# Nanobody variants against a dinitrogenase cofactor biosynthesis protein

The target was a dinitrogenase iron-molybdenum cofactor biosynthesis domain-containing protein from Bacillota, or possibly one domain of it.

Target sequence: MMRIAIPLADGDVAPHVGHCRSYLIADVEDGKVVHTEEVANPGHGPGGPPPVFLANQGVNLVLAWGIPQHARELFRRHGVEYIVGCHGEARRVLQDYLAGTLKLTDQGLEGDGCSCH

Starting nanobody (VHH): EVQLLESGGGEVQPGGSLRLSCAASGFTVSDYYMSWYRQAPGKQREWVSYIGIAGKTYYAESVKGRFTISRDNAKNTLYLQMSSLRAEDTAVYYCAKFEYMVPGGRPNPKNLVWGQGTLVTVKP

Backbone model:
Amino acid sequence: MMRIAIPLADGDVAPHVGHCRSYLIADVEDGKVVHTEEVANPGHGPGGPPPVFLANQGVNLVLAWGIPQHARELFRRHGVEYIVGCHGEARRVLQDYLAGTLKLTDQGLEGDGCSCH
Amino acid sequence: EVQLLESGGGEVQPGGSLRLSCAASGFTVSDYYMSWYRQAPGKQREWVSYIGIAGKTYYAESVKGRFTISRDNAKNTLYLQMSSLRAEDTAVYYCAKFEYMVPGGRPNPKNLVWGQGTLVTVKP
């Protein structure tokens, strides 16, 4: 059983792992999605910064577009793996990851470049 | 520009030890899955070991217990400590950066960024 999180922006992967209203949480068993839910991002509440919140949700892997260095350090410290450069529709990214066909962008990987859409 | 530079290869007697280094530039080693591969003369390149972003380590069965992968984030460098070397370990050793691991699988070599390699020769 593996739990994957993807930060959401209107169904797409959000440009910044912590600047999103919600996360798509997927449970994966034997390479197949067995459950999904959308979990609200509590922000700067008692759950801590996004890496700590996601670790406490039992997340094993984050598929994100941009993750700034301080958040990457927190993910590593809490034993959460991550992939940067995930772009496009979140559910398509999830399926492409599981199929081994996910293509990654090399743009915006720190989450600092393009929040001004 | 992404670059990987291997070093530390050389000639060694059976049972000997070597430490290989892979100096990285153009990216932060701890942000990616990093791996070692090797290629013996006339053989296909084969996976040796990798280290995940969270620091978990994995080894091919043929090297388990003899090789240790590690990284030094301050030096942006990947290592392979090899011990109990055997003639069949003779190969060019490559470090590689890869973007992700599919659950239950090894890194896909076609999506890897490779170094130039360092030769390890274990005398008969």

The target site included a strand carrying E81, Y82 and I83, preceded by a helix bearing R76 and a loop through G79 and V80. Nearby, the helix bearing Y97 and L98 led into a loop running through G100 to L104.

Each variant was built on the current lead, the best design up to that point, and compared with it. Substitutions always refer to the nanobody. All structures, and all gains or losses in binding, were computational estimates rather than measurements.

## CDR2 and CDR3 across the site

The first variant was I53V+P109E. In CDR2, I53 packed against target R76 and Y82 and made a backbone hydrogen bond to E81, while P109 in CDR3 had no stable contact. The pair was predicted to bind far better and became the current lead. V53 kept the bond and the Y82 contact but left R76. E109 stayed off the target, although neighbouring N108 gained a hydrogen bond to the target L102 backbone. Either a better-fitting valine or a CDR3 freed of a proline could have been responsible.

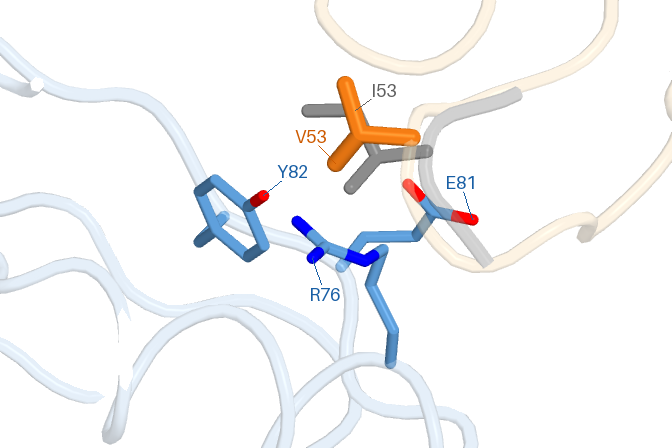
I53V beside target R76, E81 and Y82, with the old side chain gray, the new one orange and target residues blue. Throughout, dashed lines are the polar contacts of just the one model drawn; the description keeps to bonds found in a majority of the models.

F98A+E99D changed the start of CDR3, where F98 had no lasting contact and E99 lay against target L104. Predicted binding improved, and both substitutions were carried forward. D99 still touched L104 and A98 remained uninvolved, so the contacts did not explain the gain.

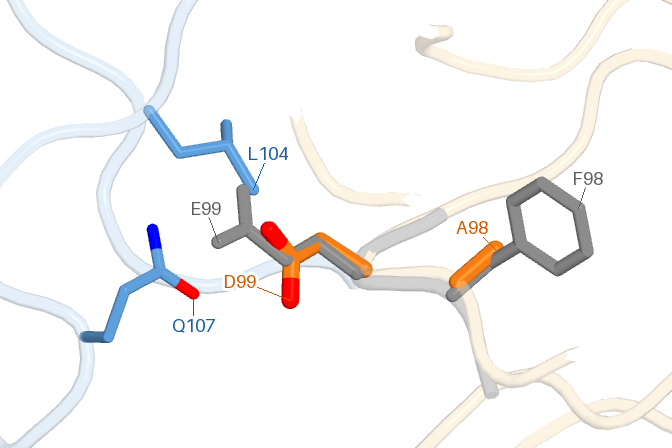
F98A+E99D near target L104 and Q107.

Next came A54S+V102L. A54 in CDR2 nestled against target R76, G79 and E81, bonding to E81 through its backbone; V102 in CDR3 rested on target Y97. This variant was predicted to bind far worse. S54 added a hydrogen bond to E81 but left R76, and the leucine met target G100 instead of Y97. Nanobody Y33 and G55 lost contacts with the strand, suggesting that the new bond came at the expense of the surrounding fit.

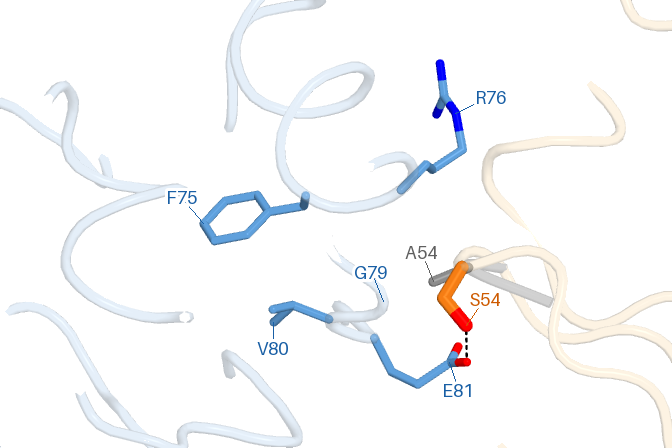
A54S among target R76, G79 and E81.

Y100I replaced a CDR3 tyrosine that lay among target I83, Y97, L102 and L104 and hydrogen-bonded to the target backbone at G100 and L102. Predicted binding was far worse, and the nanobody could not be placed reliably. Isoleucine is hydrophobic, but it probably could not make up for the ring's reach and the hydroxyl.

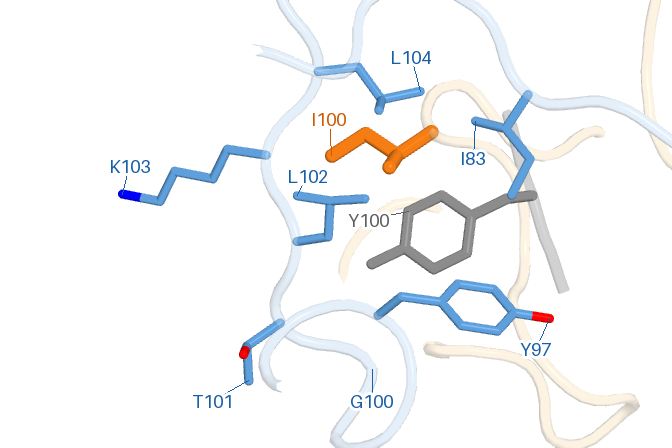
Y100I laid onto the earlier pose, with target I83, Y97, L102 and L104.

K56G+V102L removed a CDR2 lysine that lay along target G79 and E81, with a backbone bond to E81, and again replaced the valine on target Y97. The pair was predicted to bind far worse. In a shifted pose, G56 only grazed E81, and the leucine only grazed target Y97 and G100. Nanobody D31 gained salt bridges to target R72 and R76, which apparently could not offset the lost packing.

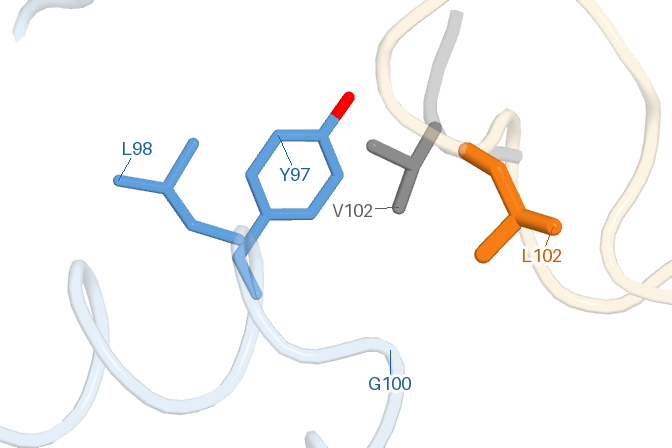
V102L beside target Y97, L98 and G100.

G52L+V102I enlarged both a CDR2 glycine that lightly touched target E81 and the valine on target Y97. Modelled binding fell sharply. L52 packed on E81, I102 scarcely reached target Y97 and L98, and the pose moved, taking nanobody Y33 off target Y82 and I83. Crowding at position 52 was plausible, but the two effects could not be separated.

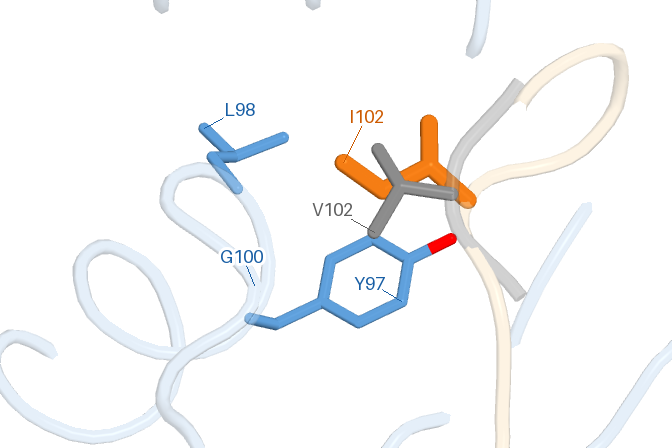
V102I beside target Y97, L98 and G100.

In D99I+K110Q, both in CDR3, the original aspartate touched target L104 and the lysine had no steady partner. The variant was predicted to bind worse. I99 kept the L104 contact and Q110 bonded to that residue's backbone. Nanobody Y100 lost its hydrogen bond to target G100 while nanobody N108 gained one, perhaps reflecting a less favourable loop arrangement.

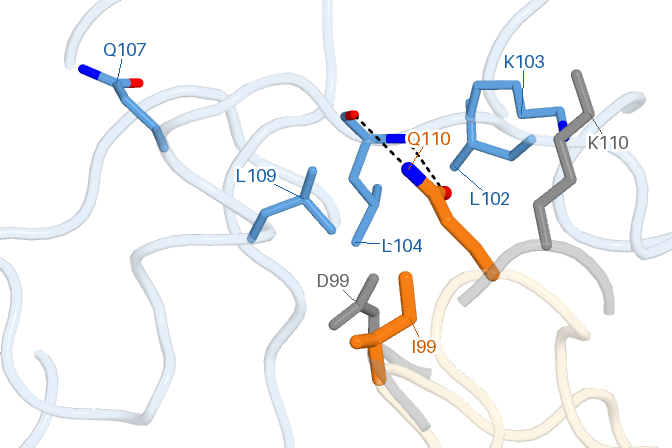
D99I+K110Q near target L102, L104, Q107 and L109.

## Around the E81 strand

A54F put an aromatic ring where alanine met target R76, G79 and E81. It was predicted to bind far worse, with no dependable pose. A space that suited a methyl group was probably too tight for phenylalanine.

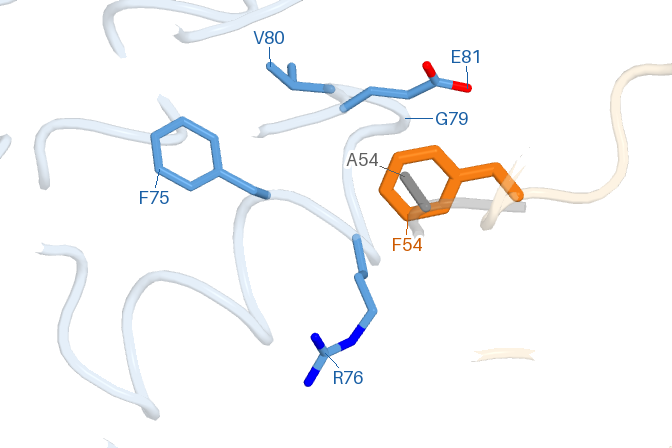
A54F with target R76, G79, V80 and E81.

G52Y+R106V altered two marginal contacts, G52 with target E81 and CDR3 residue R106 with target G100. The prediction was far worse, and the binding orientation was uncertain. As with leucine, position 52 may have lacked room, though losing the arginine could also have mattered.

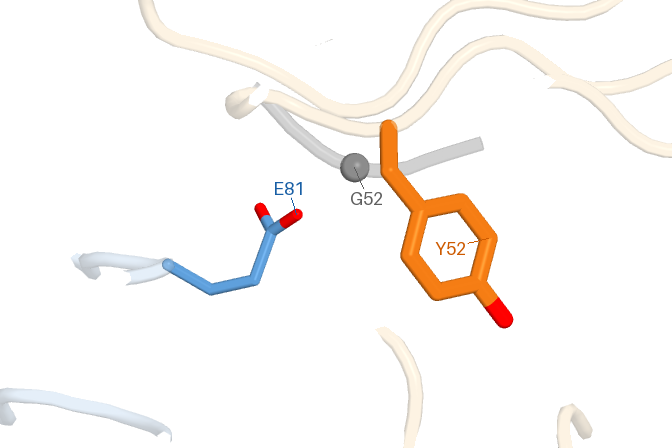
G52Y beside target E81.

A54S was then made alone, adding just a hydroxyl to the alanine against target R76, G79 and E81. That was enough for far worse predicted binding, even without V102L. Serine again hydrogen-bonded to E81, but nanobody G55 and K56 lost their backbone bonds to it, and Y33 left target I83. The hydroxyl likely competed with the loop's own backbone for the glutamate.

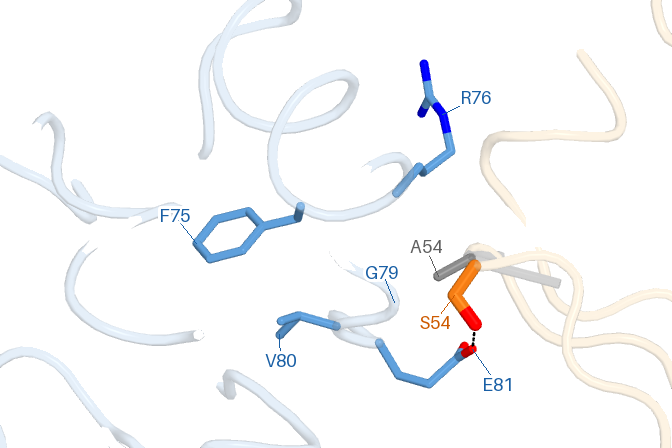
A54S with target R76, G79, V80 and E81.

Y33R+Y100S replaced two tyrosines. In CDR1, Y33 hydrogen-bonded to target E81 and the Y82 backbone and packed on I83; nanobody Y100 occupied the adjoining hydrophobic patch. The variant was predicted to bind far worse and gave no convincing complex. Removing both rings presumably stripped away much of the packing around I83.

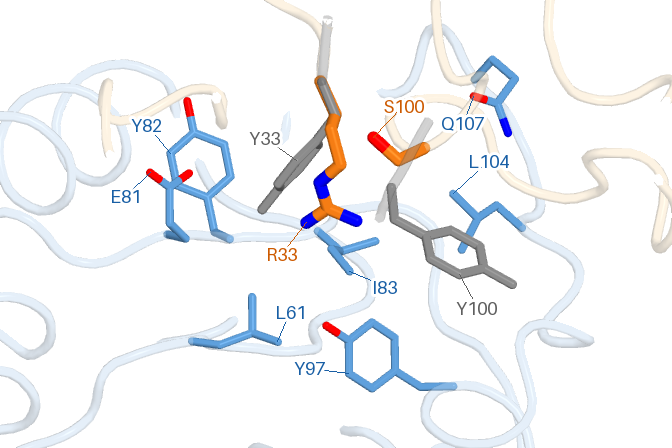
Y33R+Y100S laid onto the earlier pose, with target E81, Y82, I83, Y97 and L104.

K56H+D99I changed the lysine along target G79 and E81 and the aspartate on target L104. Binding was predicted to be worse. H56 kept its backbone bond to E81 and added a bond to the G79 backbone, but stopped packing on E81. I99 reached target L109 as well as L104. Both variants containing D99I had lost ground, hinting that aspartate suited this position better, though neither isolated it.

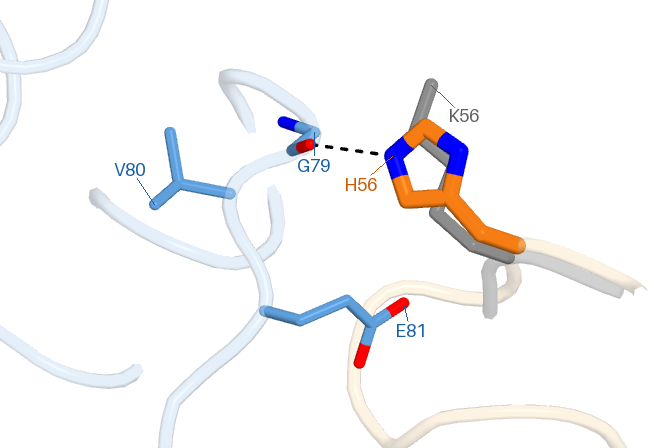
K56H beside target G79, V80 and E81.

## The rim of CDR3 and the strand-facing loops

P107V replaced a CDR3 proline that only brushed target G100. It was predicted to bind better and joined the current lead. Valine touched G100 just as lightly, so its contacts offered no explanation; releasing proline's backbone constraint may have let the loop settle.

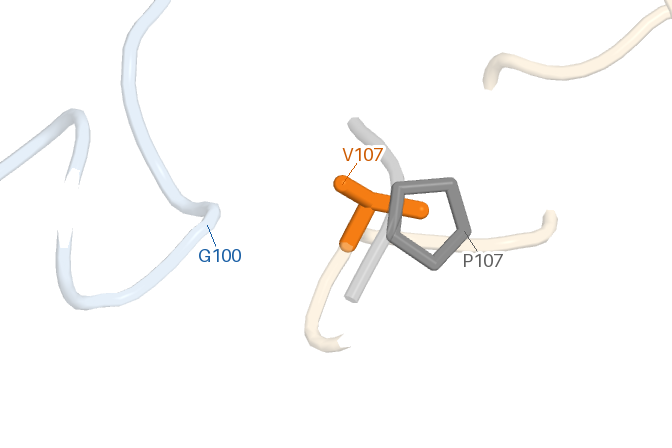
P107V near target G100.

K56A+P103Q changed the lysine on target G79 and E81 and a CDR3 proline resting on target M2. This combination was predicted to bind far worse. Neither new residue held a contact, the pose shifted, and nanobody A54 lost its packing on target V80. Giving up support in both loops was the likely cost.

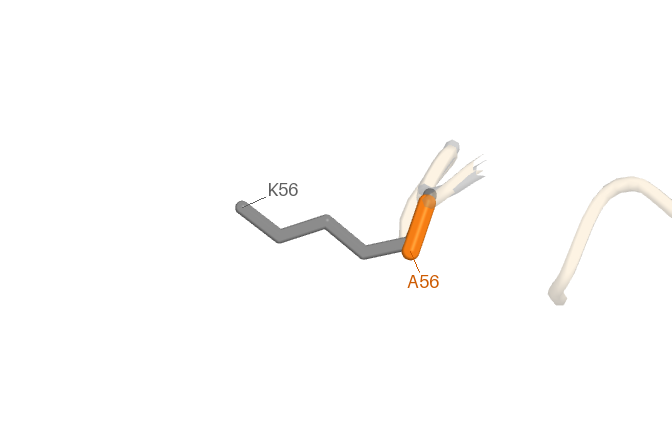
K56A with the old binder laid onto the new pose and no target residue close enough to draw.

Y33E+N108Q replaced the tyrosine on target Y82 and I83, along with a CDR3 asparagine that skimmed target G100. Predicted binding dropped steeply, leaving no trustworthy pose. Glutamate would remove the ring and bring negative charge near target E81, although N108Q could have contributed too.

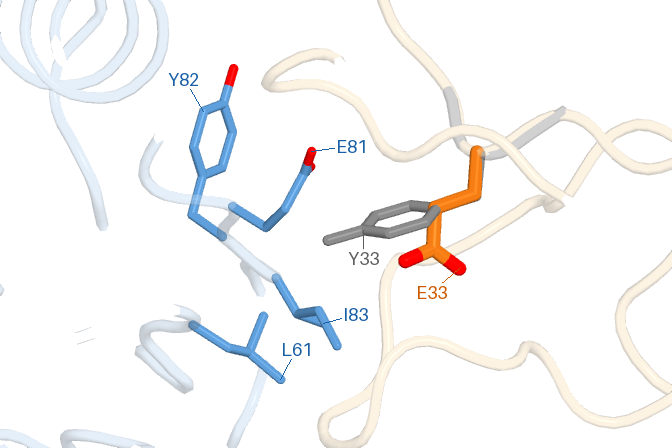
Y33E laid onto the earlier pose, with target L61, E81, Y82 and I83.

A54F+D99E enlarged the alanine enclosed by target R76, G79, V80 and E81, and restored the starting glutamate beside target L104. It was predicted to bind far worse. E99 kept the L104 contact, but F54 touched only R76 and E81, nanobody V53 lost its bond to E81, and Y33 came off the strand. This again suggested that bulk at position 54 pried the surfaces apart.

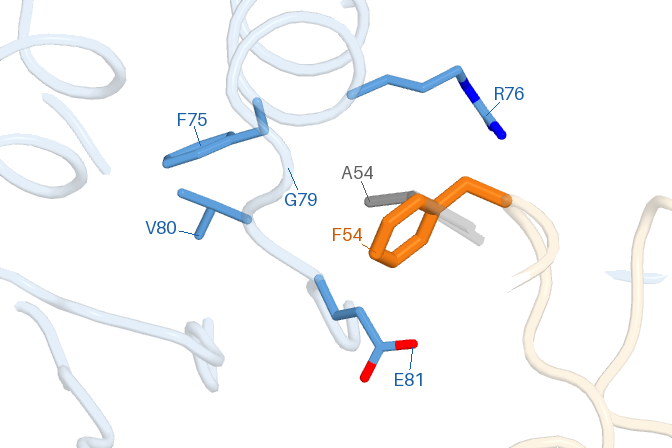
A54F near target R76, G79, V80 and E81.

G52N gave a polar side chain to the glycine bordering target E81. The predicted result was far worse binding, without a reliable placement. This single substitution supported what the leucine and tyrosine variants had implied: CDR2 probably needed glycine's small size or backbone freedom here.

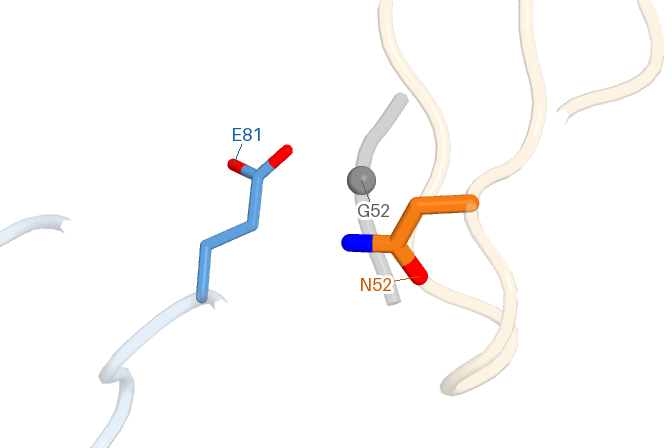
G52N beside target E81.

Y33F+A54N removed the hydroxyl from the tyrosine on target Y82 and I83 and put an amide on the alanine facing target R76 and G79 through E81. The pair was predicted to bind far worse. F33 packed on E81 and I83 but lacked the Y82 bond. N54 bonded to the G79 backbone, while nanobody G55 and K56 lost their bonds to E81. That resembled the disruption by serine, though the missing hydroxyl may have added to it.

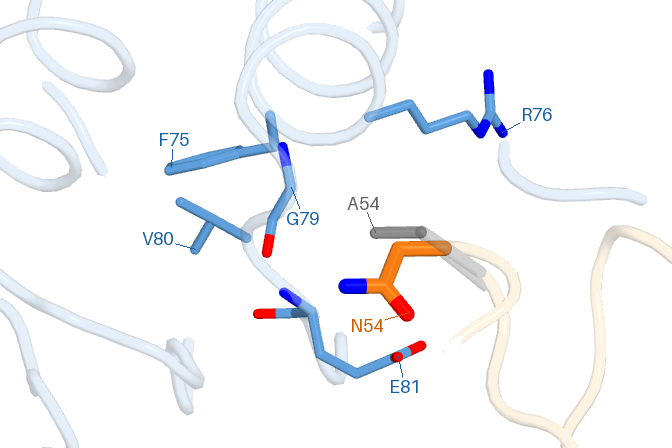
A54N among target R76, G79, V80 and E81.

## The whole interface

The best design carried I53V+F98A+E99D+P107V+P109E. It was predicted to bind far better than the start, with a confidently modelled interface.

Final sequence: EVQLLESGGGEVQPGGSLRLSCAASGFTVSDYYMSWYRQAPGKQREWVSYIGVAGKTYYAESVKGRFTISRDNAKNTLYLQMSSLRAEDTAVYYCAKADYMVPGGRVNEKNLVWGQGTLVTVKP

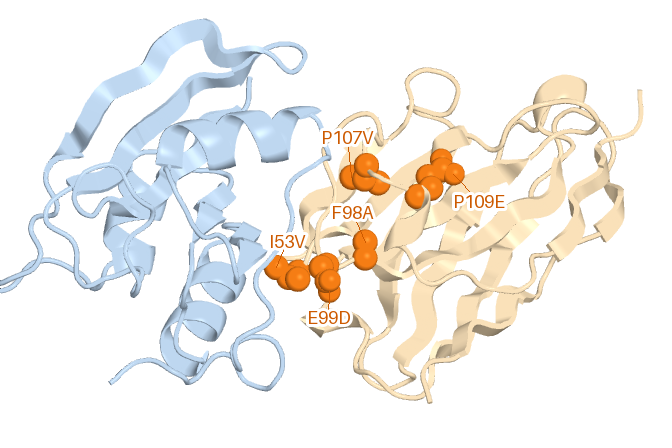
The final complex, with the target pale blue, the binder pale orange and side chains that differ from the start as orange spheres.

The predictions favoured a compact CDR2 that held target E81 through the backbone of residues 53 to 56. That meant glycine at 52, alanine at 54 and, on evidence from paired substitutions, valine at 53 and a long lysine at 56. Larger or polar replacements at 52 and 54 fared poorly, even when they added a hydrogen bond.

The favoured designs also kept two tyrosines that combined ring packing with bonds to the target backbone: Y33 at target Y82 and I83, and Y100 among target I83, Y97, L102 and L104. Around nanobody Y100, a short acidic D99 touched target L104, M101 bonded through its backbone to target Y97, V102 covered target Y97 and L98, and P103 met target M2. Enlarging V102 never helped, though it was only tried in pairs.

For this target, the predictions favoured preserving that core, avoiding new contacts that displace it, and seeking gains through modest trimming or at CDR3 positions with little direct contact.